Researcher: The target is a bacterial transcriptional regulator of the TetR family.

Target sequence: MKRVYTLKRRAAQQADTRRRIVEAALELHGSVGPGRTSLSIVAERAGVQRHTLYAHFPDERSLFLACSGLHLERDPLPEAAPWAEIAEPAARLRAGLGALYGWYARNAALAGCVMRDAEFHELTRQVAALRFGPAMASYDEVLGAPLAEGPQRAMLALALSFFTWRSLTQAGLSPEQAVEAMARAVLSAG

Starting minibinder: SELEEIMLKEAKINLKLAKKMLDYAIAKVEAVKKGKGSPSALKKALESLAFWKSEYKLAKAKVQ

Co-folded model of the target and the binder:
């Protein structure tokens, strides 16, 4: 009886410690970026010793997988399957881009740091490919199905980019304006 | 335990994503071969395939 309670308490404490480490990594990834986040800085931010961090996460990759996974559990990327039920190409595009741009807006700081660092930090590129790759492929497939090959499909790829969304937002477009602008650009291409 | 449940859930999610990336890498190699892509494009596609094969194997081991 007492030994079972002690084991359950120790496991709960380890789960809480792990969460604090993961939360610290997320905060750093969204502020200074994954490429500038060391394990020692994460340990300091989490209020744990380095050996405690290494006991939970033996390398940067394991920690990055855990924190990116936690974030996407809390705010998942949109699912493309419902958009396939929208027959009109313009309505389908607006629904998909609206959902995606909404996700970008809620996650601009974190996504901005990750996408920026992916250009020079190999681990960030690999984790970003794992986390965004399947979703981006499904968006291209579902939103692209009614489109002509060539220019429309190329413009769709541009419309899906985080950097396109950020450029339009920085130019002062409202969320609705950004979706409409890119939906029109895709449909009028070629 | 709570920790074990968290880690198993994470491992299953990562396995699913690694499988999707492996399938994409396989399709990419086939596409480059069919399109008579440059030696550089084929080399990059094969390197990506090798990477995701390794990643899939590692992810599968963590679930089992």
């Amino acid at each position: 009886m007492k030994r079972v309670y002690t084991l359950k308490r120790r496991a709960a404490q380890q789960a809480d410690t792990r969460r604090r480490i993961v939360e610290a990594a997320l905060e750093l990834h969204g502020s200074v970026g994954p490429g500038r986040t060391s394990l020692s800085i994460v340990a300091e931010r989490a209020g744990v010793q380095r050996h405690t961090l290494y006991a939970h996460f033996p390398d940067e990759r394991s920690l990055f997988l855990a924190c990116s996974g936690l974030h996407l559990e809390r705010d998942p990327l949109p699912e493309a399957a419902p958009w396939a039920e929208i027959a009109e190409p313009a309505a389908r595009l607006r629904a998909g881009l609206g959902a995606l741009y909404g996700w970008y807006a809620r996650n601009a700081a974190l996504a901005g740091c990750v996408m920026r660092d992916a250009e020079f930090h190999e681990l960030t590129r690999q984790v970003a490919a794992l986390r965004f790759g399947p979703a981006m492929a499904s968006y291209d497939e579902v939103l692209g199905a009614p489109l002509a090959e060539g220019p429309q499909r190329a413009m769709l790829a541009l419309a899906l980019s985080f950097f396109t969304w950020r450029s339009l937002t920085q130019a002062g477009l409202s969320p609705e304006q950004a979706v409409e602008a890119m939906a029109r650009a895709v449909l009028s291409a070629g | 335990s709570e920790l074990e449940e968290i880690m198993l859930k994470e491992a299953k999610i990562n396995l699913k994503l690694a499988k999707k990336m492996l399938d994409y890498a396989i399709a990419k190699v086939e596409a480059v071969k069919k399109g008579k892509g440059s030696p550089s494009a084929l080399k990059k596609a094969l390197e990506s395939l090798a990477f995701w094969k390794s990643e899939y194997k590692l992810a599968k081991a963590k679930v089992q």

Modeller: All structures and binding effects here are computed, with nothing measured in an assay.

Researcher: The first step makes Leu3Gln and Ile13Phe in the binder's first helix. What happens?

Modeller: Predicted binding is much weaker. Leu3 rests against the target's Ala15 and Ile13 grazes its Arg131, but the variant has no reliable placement. Neither mutation can be blamed alone, and the starting design remains the incumbent.

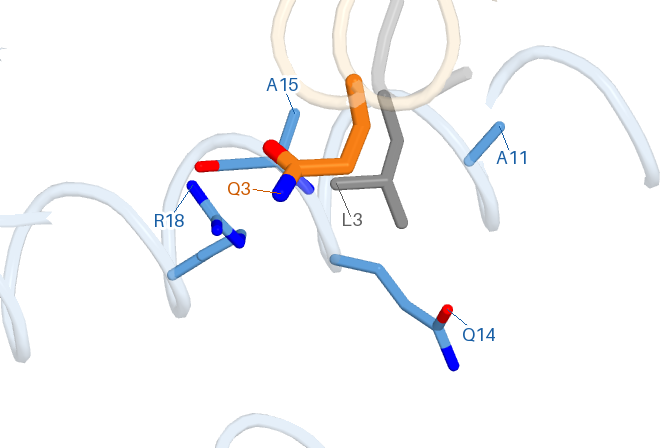
Leu3Gln laid onto the earlier pose, with the old side chain gray, the new one orange, and target Ala11, Gln14, Ala15 and Arg18 blue. Here and below, any dashes link polar atoms that lie close in one sampled model; the text counts only contacts that most of the models share.

Researcher: What about Met7Glu in the first helix with Leu58Met in the second?

Modeller: The pair comes out ahead in the prediction and is carried forward. Position 7 brushes target Arg18 before and after, position 58 gains a light contact with target Arg61, and binder Leu3 leaves target Ala15. An acid near arginine may help, though the mutations' contributions cannot be separated.

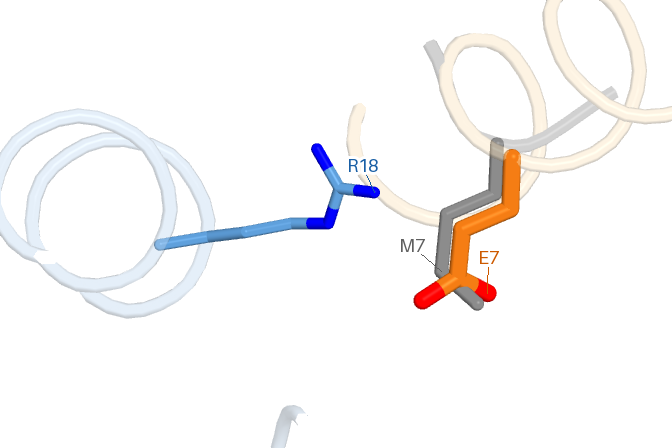
Met7Glu beside target Arg18.

Researcher: And Phe51Ser, in the second helix?

Modeller: That is expected to be a weaker binder, so Phe51 stays. Its ring lies against target Gln126, whereas serine makes no lasting contact, probably because it is too short to cover that surface.

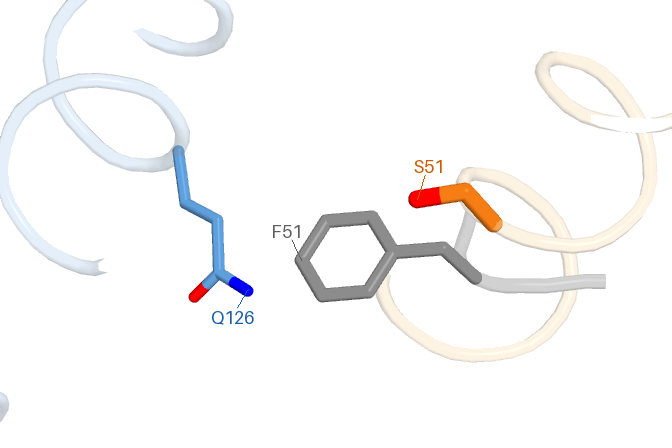
Phe51Ser beside target Gln126.

Researcher: How do Lys9Arg and Glu10Leu fare together in the first helix?

Modeller: They are computed to be highly unfavorable and are dropped. In the incumbent, Lys9 forms a salt bridge with target Glu73, and Glu10 with target Arg18. The variant cannot be placed with confidence. Leucine cannot form a salt bridge, which may matter, but this step does not isolate it.

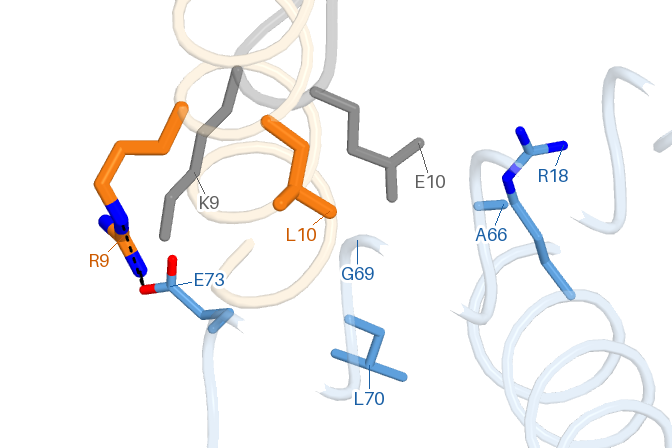
Lys9Arg and Glu10Leu near target Arg18, Leu70 and Glu73.

Researcher: What does Leu3Trp do?

Modeller: It makes the design far less likely to bind, by the model. The incumbent's Leu3 now sits against target Arg18, while the tryptophan version finds no convincing pose. The large ring may be hard to accommodate, and leucine stays.

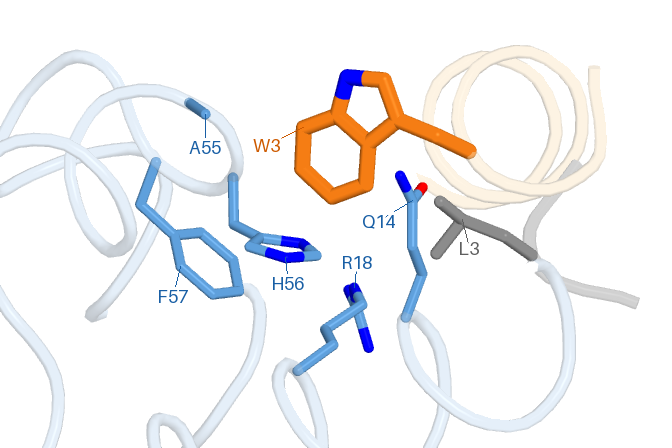
Leu3Trp near target Gln14, Arg18 and His56.

Researcher: And Ala18Ile, further along the binder's first helix?

Modeller: It falls far behind in the prediction and is discarded. Alanine only skims target Leu130, whereas isoleucine presses against it. Binder Met21 also gains contact with that leucine, while binder Trp52 loses target Ala129. The added bulk may disturb neighboring packing.

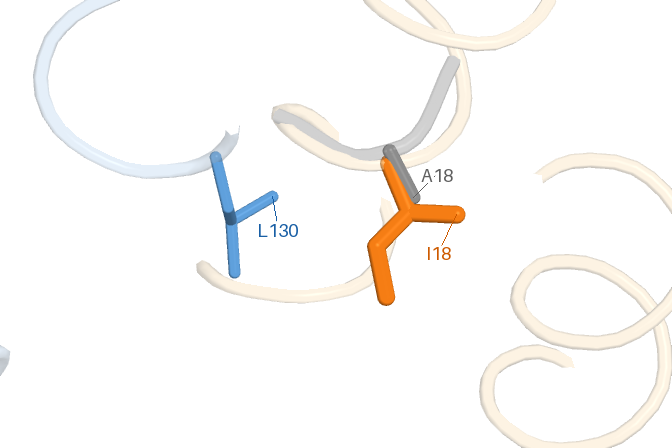
Ala18Ile beside target Leu130.

Researcher: Suppose the first helix takes Glu7Met and Leu17Thr?

Modeller: Predicted binding is far weaker, so the incumbent stands. Its Glu7 lightly meets target Arg18, and its Leu17 covers target Leu130 and Pro134. The variant has no dependable pose. Threonine is shorter and less suited to helices, but the charge at position 7 disappears too, so the cause is unresolved.

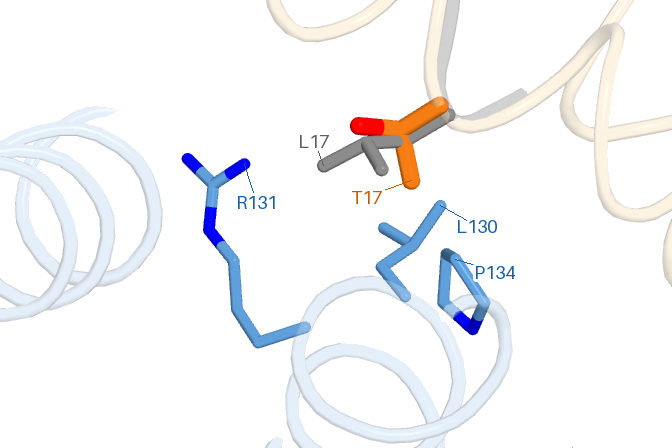
Leu17Thr near target Leu130, Arg131 and Pro134.

Researcher: What of Met21Asn in the first helix and Ala41Asp in the second?

Modeller: The result is expected to be a much weaker binder, and neither is kept. Met21 lies against target Gly133 and Pro134, while Ala41 has no stable target contact. The variant's placement is uncertain. Losing a nonpolar contact could be costly, though the aspartate may also contribute.

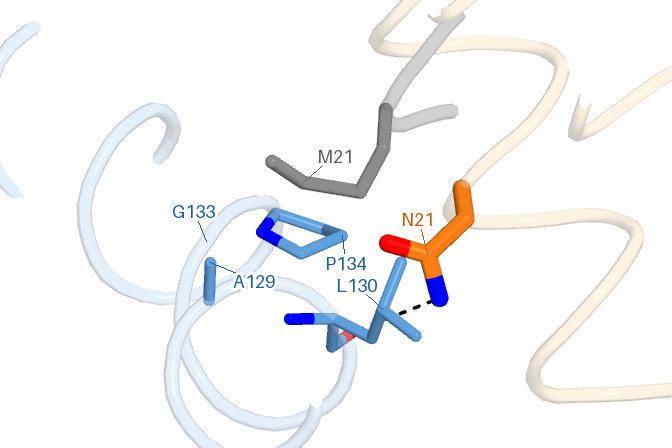
Met21Asn near target Ala129, Leu130, Gly133 and Pro134.

Researcher: How does Glu7Asn do by itself?

Modeller: It is computed to be strongly unfavorable, so Glu7 remains. Both side chains merely graze target Arg18, so the contacts do not explain the drop. Lost attraction to the arginine is one possibility.

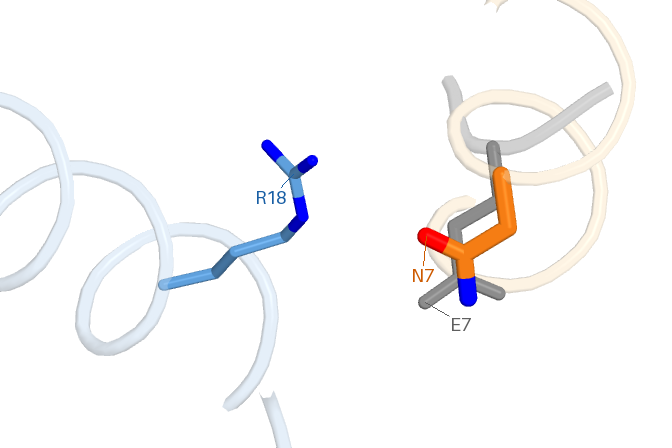
Glu7Asn beside target Arg18.

Researcher: And Leu3Phe?

Modeller: That comes out far behind in the prediction and is set aside. Phenylalanine keeps leucine's contact with target Arg18 and adds target His56. The contacts alone do not account for this, although an aromatic ring may fit the site poorly.

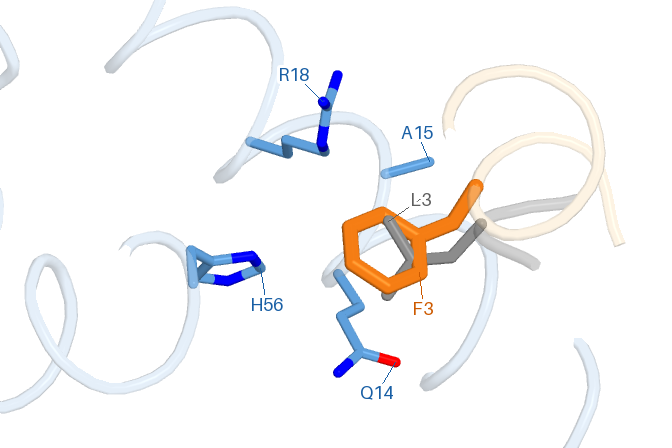
Leu3Phe near target Gln14, Ala15, Arg18 and His56.

Researcher: What happens with Ile6Glu and Ala18Thr, both in the first helix?

Modeller: The design is much less likely to bind, by the model, and the incumbent holds. Ile6 brushes target Ala15 and Arg18, and binder Ala18 brushes target Leu130. Neither replacement keeps a steady contact, and the binder sits differently. These positions may prefer nonpolar side chains, but either mutation could be responsible.

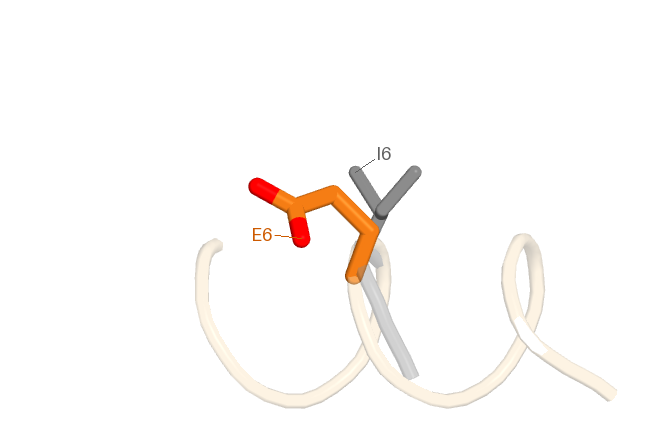
Ile6Glu, with the old binder laid onto the new pose and no target residue close enough to draw.

Researcher: What about Leu17Glu?

Modeller: Predicted binding is stronger, and this becomes the incumbent. Glutamate preserves leucine's packing against target Leu130 and Pro134, and adds both packing and a salt bridge with target Arg131. Its carbon stem plausibly covers the nonpolar patch while its charged tip meets the arginine.

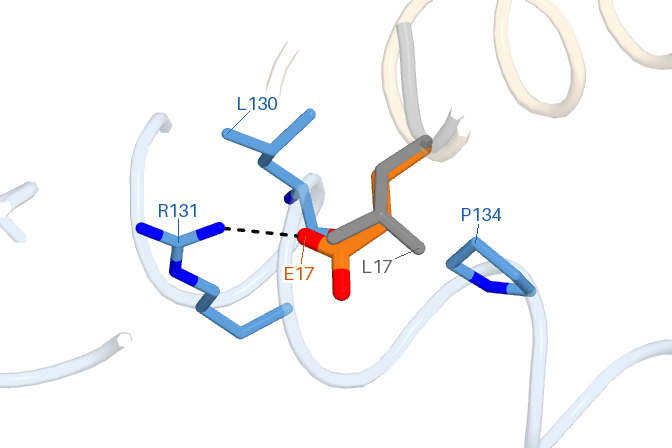
Leu17Glu near target Leu130, Arg131 and Pro134.

Researcher: And Glu10Asp?

Modeller: It is computed to be favorable and is kept. The salt bridge from position 10 moves from target Arg18 to Arg131, and the pose shifts. Binder Leu3 gains target Arg19 and Leu70, and binder Ile6 also reaches Leu70. Meanwhile binder Glu2 leaves target Ala15, and Glu17 loses its packing against target Leu130 and its bridge to Arg131. The shorter acid may allow a seating whose gains outweigh those losses.

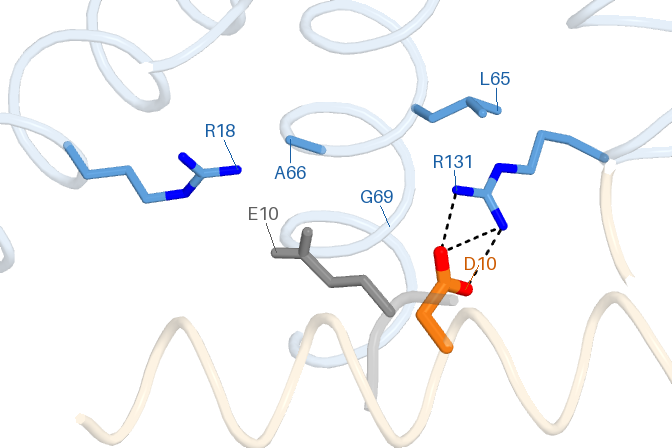
Glu10Asp near target Arg18, Leu65 and Arg131.

Researcher: From there, what do Leu3Trp and Asp10Asn give?

Modeller: They are expected to give a far weaker binder and are not retained. Leu3 nestles against target Arg18, Arg19 and Leu70, and Asp10 pairs with target Arg131, but the variant lacks a trustworthy pose. Added bulk, lost charge or both could explain it.

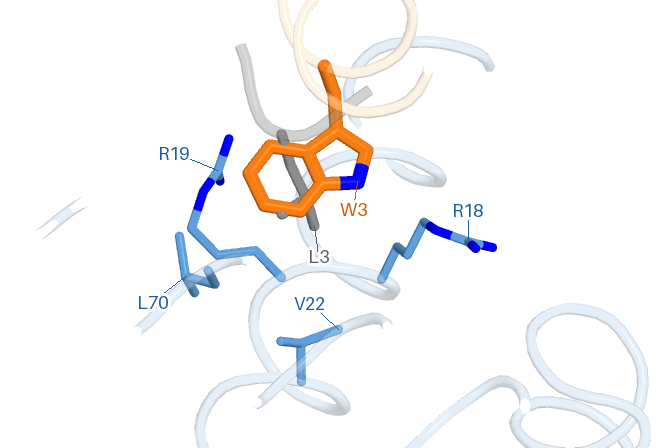
Leu3Trp laid onto the earlier pose, near target Arg18, Arg19, Val22 and Leu70.

Researcher: And Lys9Arg alone?

Modeller: Predicted binding is about the same, so Lys9 stays. Arginine keeps the salt bridge to target Glu73 without lysine's packing there, and binder Leu3 loses target Leu70. Either positive side chain seems acceptable. That casts suspicion on Glu10Leu in the earlier pair, although the background has since changed.

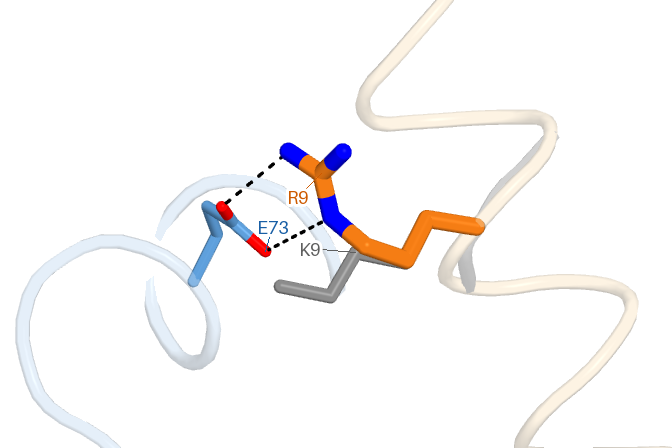
Lys9Arg beside target Glu73.

Researcher: Which design is best overall?

Modeller: The one carrying Met7Glu, Glu10Asp, Leu17Glu and Leu58Met. Its predicted binding is far stronger than the starting design's, and its interface is modelled with confidence.

Final sequence: SELEEIELKDAKINLKEAKKMLDYAIAKVEAVKKGKGSPSALKKALESLAFWKSEYKMAKAKVQ

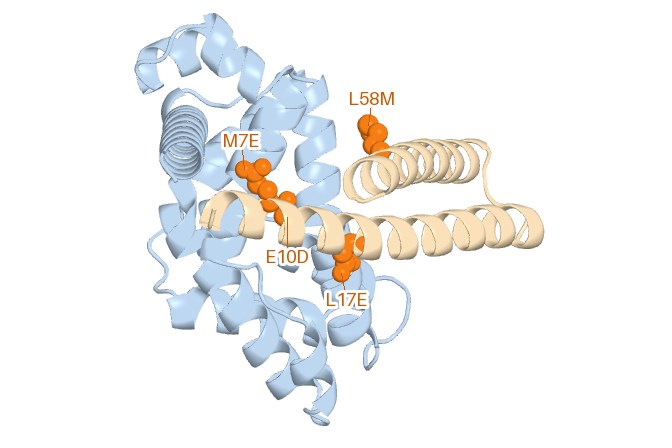
The final complex, with the target pale blue, the binder pale orange and the mutated side chains as orange spheres.

Researcher: What does this target want from a binder?

Modeller: The predictions favor complementary charges alongside nonpolar packing. On the binder's first helix, that means acids at 7 and 10 for target Arg18 and Arg131, preferably aspartate at 10, and lysine or arginine at 9 for target Glu73. Glutamate is preferred to leucine at 17, although it ends up only packing against target Pro134. Binder Leu3 and Ile6 cover target Leu70, and Met21 covers target Pro134 and Ala137.

On the second helix, Phe51 supplies a ring for target Gln126 and Ala129, and Met58 leans on target Arg61. Other binder contacts are modelled but never varied: Asn14 hydrogen-bonds to target Arg131, Trp52 covers target Leu130 and Pro134, and Glu55 pairs with target Arg61.

In the binder, the predictions disfavor aromatics at 3, asparagine at 7, isoleucine at 18 and serine at 51. Neutral residues at 10 and polar ones at 6 or 21 also look risky, though that evidence comes only from paired mutations.